Redesigning an antibody against a Saliniramus antitoxin protein

The target was an antitoxin Xre/MbcA/ParS toxin-binding domain-containing protein from Saliniramus.

Target sequence: MDIDQILIKSLVQNGGLTDEDIAAIAGVPIAALAGWKSGHAKPPRHALILADLGHVTEHLAAYYTPDEIRHWLHAPHPQLDGTRPVDLIRHGRSIAVSAVIDRLDGDVFI

Starting antibody Fv, with heavy (HC) and light (LC) chains each numbered sequentially: VH: QVQLQQSGAELVKPGASVKLSCKASGYIPKYFIFNWVRQRPEQGLEWIGWINPSNGRQQYNEKFKGKATLTTDTSSSTAYMQLSRLTSEDSAVYFCARTTPLDTSMYWGQGTLVTVSA VL: DIVMTQSPATLSVTPGDRVSLSCRASQSINNDLHWYQQKSHESPRLLIKYVSWRDSGIPSRFSGSGSGSDFTLSINSVEPEDVGVYYCQNRKRGSATFGAGTKLELK

Nothing here was measured in a lab: every structure and outcome is a computer prediction.

The first candidate was LC R91I, in CDR-L3, where the arginine lay against the target's Ile110 and hydrogen-bonded to its backbone. The modeled complex suggested tighter binding than at the start, and the replacement was kept. Isoleucine rested on target Phe109, while HC Tyr31 gained a hydrogen bond to the backbone of target Leu104. A nonpolar side chain probably suited this greasy tail.

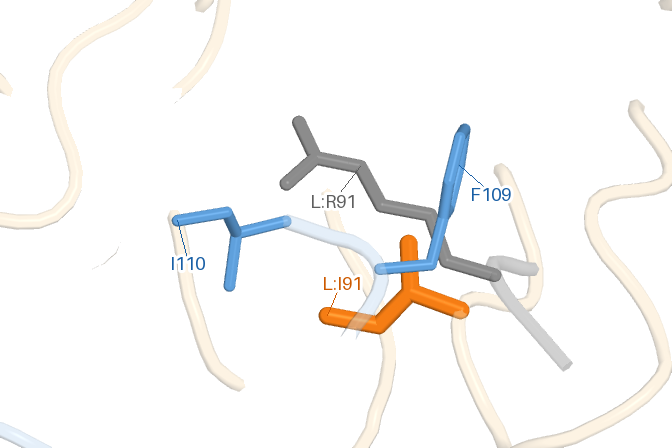
LC R91I beside target Phe109 and Ile110, with the old side chain gray, the new one orange and the target blue. The close-ups each come from a single predicted structure, whose polar contacts are dashed; a bond that most other predictions lack is treated as absent in the text.

Next came HC Y31F + LC W53T + LC A96I. On the target, the tyrosine had touched Tyr63, Tyr64 and Leu104, the tryptophan Pro76, Pro78 and Gly82, and the alanine grazed Phe109. Computationally, this candidate bound far less favorably than the best design so far and was dropped. With no reliable pose, the cause remained open.

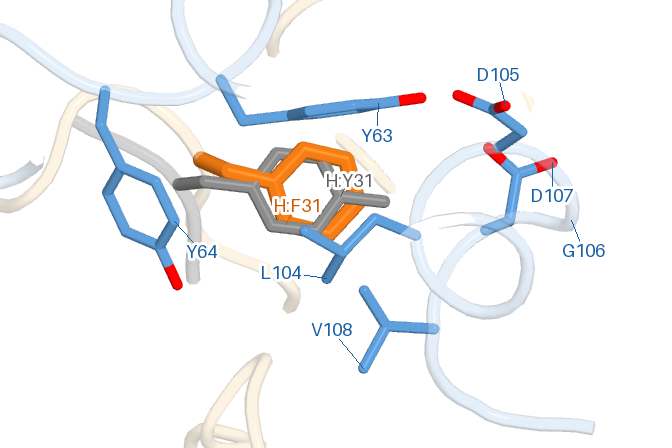
HC Y31F near target Tyr63, Tyr64 and Leu104.

HC T99Y replaced a CDR-H3 threonine that sat against target Ile110. One would expect this variant to bind much more weakly, and it was set aside. The tyrosine reached both Phe109 and Ile110, so the contacts did not explain the loss.

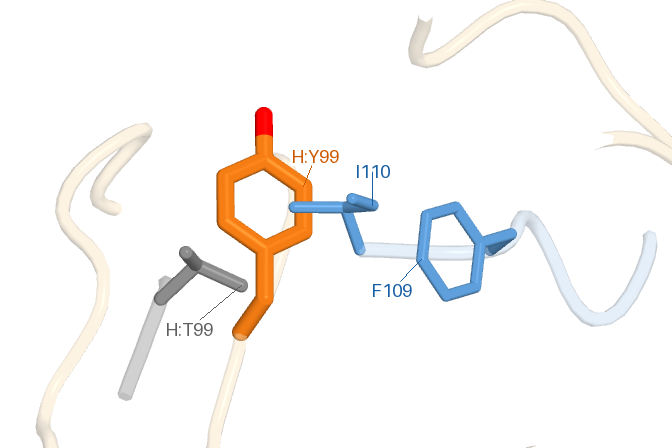
HC T99Y beside target Phe109 and Ile110.

HC Y31N + LC I91G + LC R93Y altered the tyrosine by target Leu104, the isoleucine on target Phe109 and an arginine paired with target Asp107. The combination was predicted to reduce affinity and was discarded. The asparagine kept Tyr63 and Tyr64 but lost Leu104, the glycine left Phe109, and the salt bridge vanished. Any of these could have mattered.

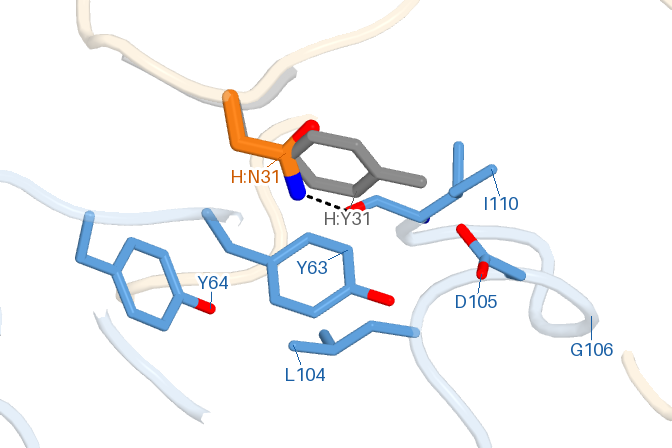
HC Y31N near target Tyr63, Tyr64 and Leu104.

HC R57N changed a CDR-H2 arginine that only brushed target Asp105 and Gly106. In the model it performed on par with the best design so far and was not adopted. The asparagine hydrogen-bonded to target Asp107, apparently to little benefit.

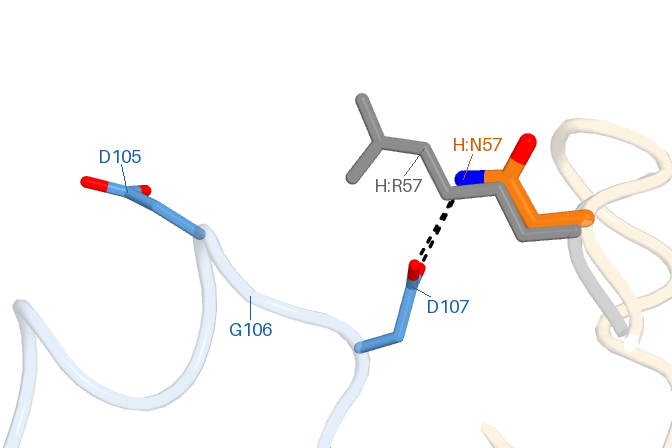
HC R57N near target Asp105, Gly106 and Asp107.

LC Y50R replaced a CDR-L2 tyrosine lying against target Pro78, Gln79 and Ile110. Modeling suggested much looser binding, so the tyrosine stayed. No trustworthy pose emerged, but a flexible, charged chain was plausibly a poor substitute for a ring between proline and isoleucine.

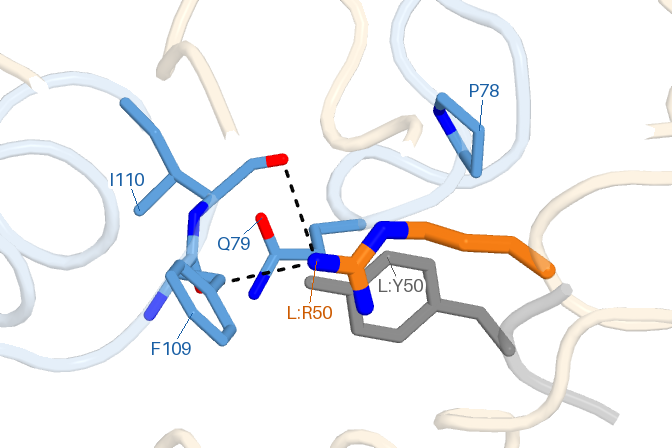
LC Y50R with target Pro78, Gln79 and Ile110.

In HC K30R + HC R57K + LC S52K, the original lysine lay along target Tyr63 to Thr65 and hydrogen-bonded to Ala61 and Glu68; the arginine and serine had little or no contact. The computed binding compared favorably with the best design so far, and all three were carried forward. HC Arg30 added a hydrogen bond to the backbone of target Tyr64, HC Lys57 made one to that of Asp105, and LC Lys52 formed a salt bridge with Asp81. Each was a plausible contributor.

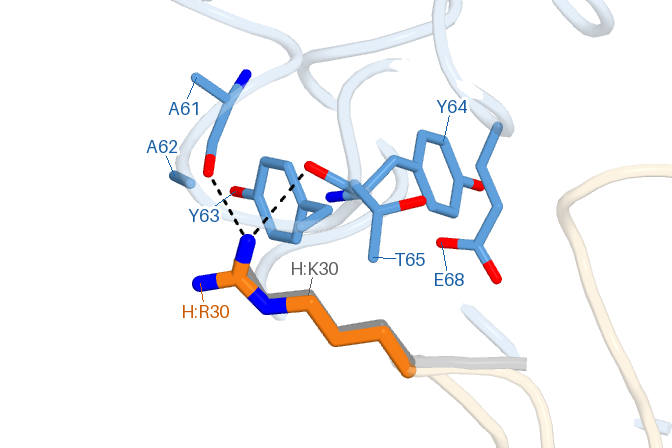
HC K30R alongside target Ala61, Tyr63, Tyr64, Thr65 and Glu68.

HC P29N + HC Y31V + LC S95G changed a proline grazing target Glu68, the tyrosine on target Tyr63 and Tyr64, and a serine without steady contact. Much weaker binding was expected, and the candidate was rejected. The pose shifted, the valine lacked the bond to target Leu104, and HC Arg30 lost its hydrogen bonds. Changing the proline and its aromatic neighbor may have unsettled CDR-H1.

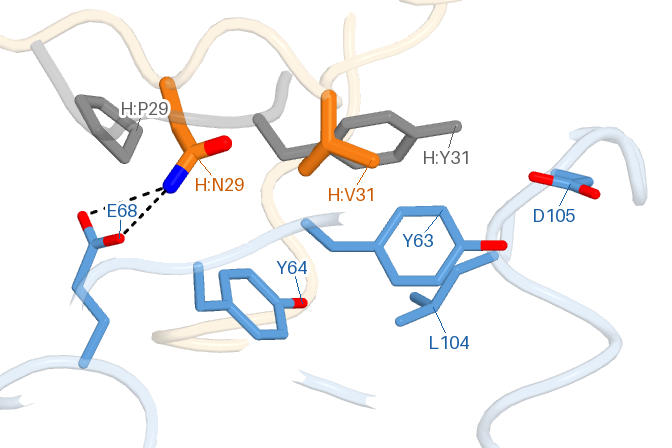
HC Y31V and HC P29N near target Tyr63, Tyr64, Glu68 and Leu104.

LC R93K replaced an arginine that by now only skimmed target Asp107. It was predicted to be affinity-neutral and was not retained. The lysine found no lasting partner, suggesting that this position contributed little here.

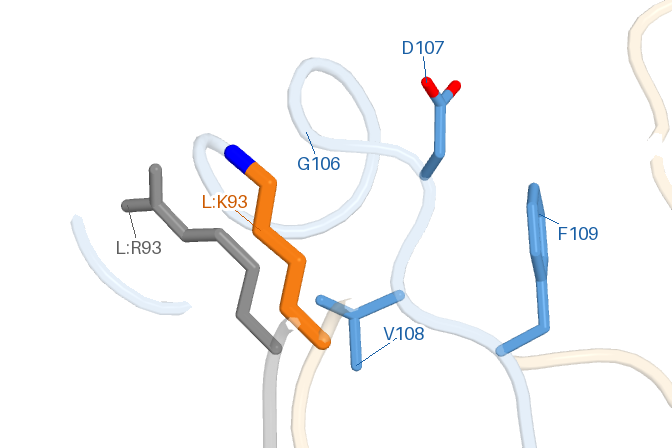
LC R93K near target Asp107 and Val108.

HC Y31F + LC R93K + LC S95L revisited the same tyrosine, arginine and serine, of which only the tyrosine had a firm hold on the target. Its modeled performance matched the best design so far, which stayed in place. Phenylalanine nestled against target Tyr63, Tyr64 and Leu104, while the other two made little or no contact. The tyrosine's hydrogen bond therefore looked dispensable when a ring remained.

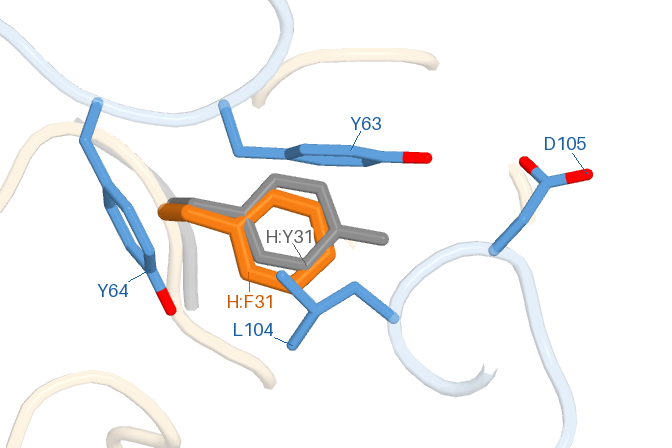
HC Y31F against target Tyr63, Tyr64 and Leu104.

HC T99Y + HC T104Y + LC R93K changed the threonine on target Ile110, another CDR-H3 threonine with no steady contact, and the arginine near target Asp107. The modeled complex pointed to tighter binding, and all three were kept. HC Tyr99 covered target Phe109 and Ile110, and LC Lys93 leaned on Asp107. HC Tyr104 spread across the target's His77 to Gln79 loop, hydrogen-bonding to His77 and Gln79. It was the likeliest contributor, since neither companion had helped alone in earlier designs.

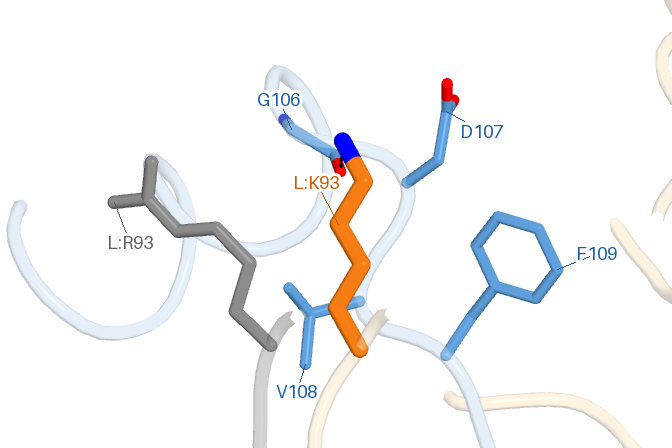
LC R93K beside target Asp107 and Val108.

HC N52K + HC Y104N + LC K92Y replaced an asparagine brushing target Phe109, that new tyrosine, and a lysine without stable contact. Computationally, it bound far less favorably and was abandoned. None of the new residues held the target, and the pose moved. Asparagine was probably too short to reach the His77 loop, though the other replacements could have shared the blame.

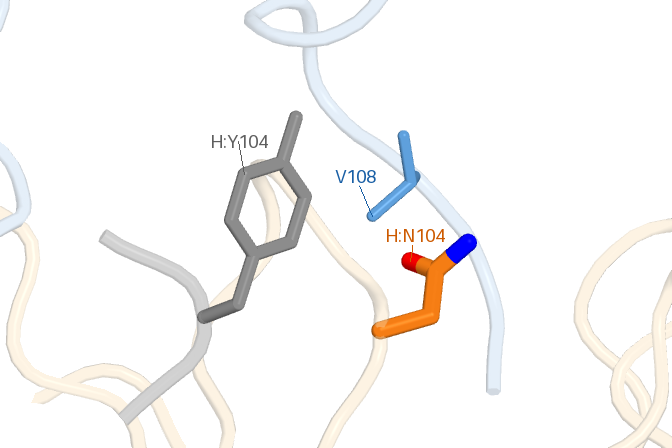
HC Y104N near target Val108, with the old binder laid onto the new pose.

In HC Y27S + HC N55T + LC K49Y, the original tyrosine pressed against and hydrogen-bonded to target Glu68, the asparagine had no steady contact, and the framework lysine touched target Pro78. One would expect far weaker binding, so none was kept. LC Tyr49 still met Pro78, but HC Ser27 missed Glu68 and HC Arg30 lost Thr65 and Glu68. A weakened CDR-H1 grip seemed the likeliest cause.

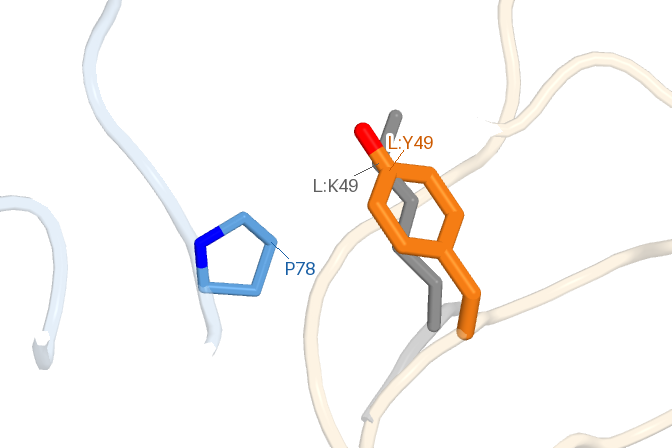
LC K49Y next to target Pro78.

HC Y104L changed only the tyrosine bonded to target His77 and Gln79. It was predicted to lower affinity, and the tyrosine was retained. Leucine still touched His77 and Pro78 but lost Gln79 and both hydrogen bonds, suggesting that nonpolar bulk alone was not enough.

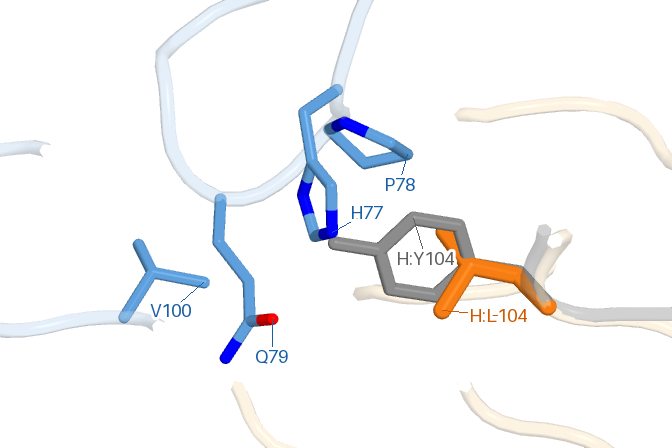
HC Y104L with target His77, Pro78 and Gln79.

HC Y31W + HC L102N + HC D103G involved the tyrosine on target Tyr63 and Tyr64, a leucine among target Tyr64, Glu68 and Trp72, and an aspartate grazing target His71. It performed far worse in the model and was dropped. Tryptophan added contact with target Leu104, but the asparagine kept only Trp72 and the glycine held nothing. A polar side chain probably fitted that aromatic patch poorly, and glycine may have loosened CDR-H3.

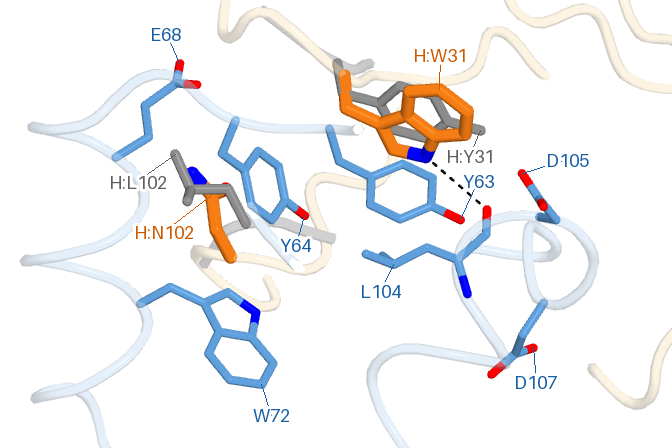
HC Y31W and HC L102N near target Tyr63, Tyr64, Glu68, Trp72 and Leu104.

HC P101V + LC D32N + LC K93R replaced a proline on target Leu104 and Phe109, an aspartate salt-bridged to target Arg103, and the lysine on target Asp107. Modeling indicated much looser binding, and the candidate was discarded. Valine met target Tyr64 instead, HC Leu102 lost its backbone bond to Tyr64, and the arginine had no steady partner. Uncharged asparagine could not keep the salt bridge. Both loop shape and charge pairing may have suffered.

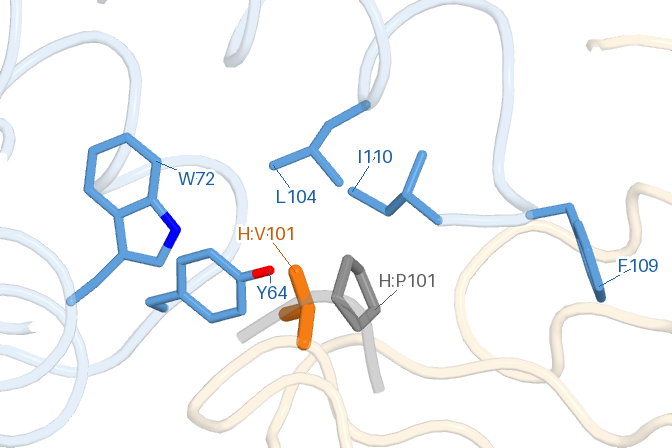
HC P101V among target Tyr64, Leu104 and Phe109.

HC Y27H + HC Y104H + LC D32F changed the residues holding target Glu68, the His77 loop and Arg103, respectively. Computed binding was far less favorable, so the best design so far stood. HC His27 lost Glu68, HC His104 touched His77 and Pro78 without hydrogen bonds, and LC Phe32 met Arg103 and Ile110 without a salt bridge. The new rings apparently could not make up for the lost polar bonds.

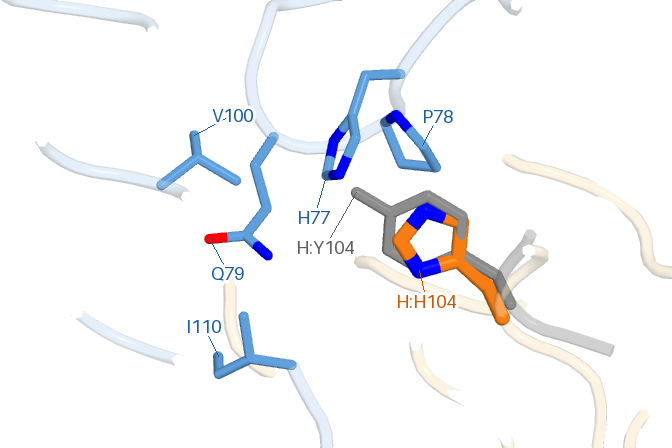
HC Y104H near target His77, Pro78 and Gln79.

The best design overall carried HC K30R + HC R57K + HC T99Y + HC T104Y + LC S52K + LC R91I + LC R93K. It had a confidently modeled interface and was predicted to bind far better than the start.

Final sequence: VH: QVQLQQSGAELVKPGASVKLSCKASGYIPRYFIFNWVRQRPEQGLEWIGWINPSNGKQQYNEKFKGKATLTTDTSSSTAYMQLSRLTSEDSAVYFCARYTPLDYSMYWGQGTLVTVSA VL: DIVMTQSPATLSVTPGDRVSLSCRASQSINNDLHWYQQKSHESPRLLIKYVKWRDSGIPSRFSGSGSGSDFTLSINSVEPEDVGVYYCQNIKKGSATFGAGTKLELK

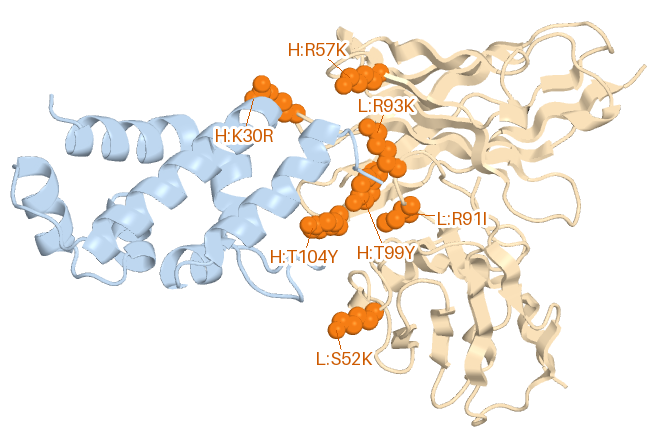
The whole final complex, with the target pale blue, the binder pale orange and the side chains that differ from the start as orange spheres.

The predictions favored nonpolar cover for the target's Leu104, Phe109 and Ile110, supplied by HC Ile33, HC Pro101 and LC Ile91. HC Tyr99 joined them, but was unfavorable when introduced alone. For the target's His77 to Asp81 loop, they favored aromatic rings, with the clearest evidence for tyrosines at HC 104, where hydrogen bonding seemed to matter, and LC 50. LC Trp53 and a positive LC Lys52 facing Asp81 completed that patch.

Around target Tyr63, Tyr64, Glu68 and Trp72, the favored designs had tyrosine at HC 27, a long basic residue at HC 30, tyrosine or phenylalanine at HC 31 and leucine at HC 102. They also kept a negative LC Asp32 opposite target Arg103. These preferences were less certain because they came from combined replacements. HC 57 and LC 93 looked tolerant of the substitutes tried.

The predictions argued against arginine at LC 50, leucine at HC 104, and combinations that removed the loop prolines, traded contacting rings for small side chains or broke the Arg103 salt bridge.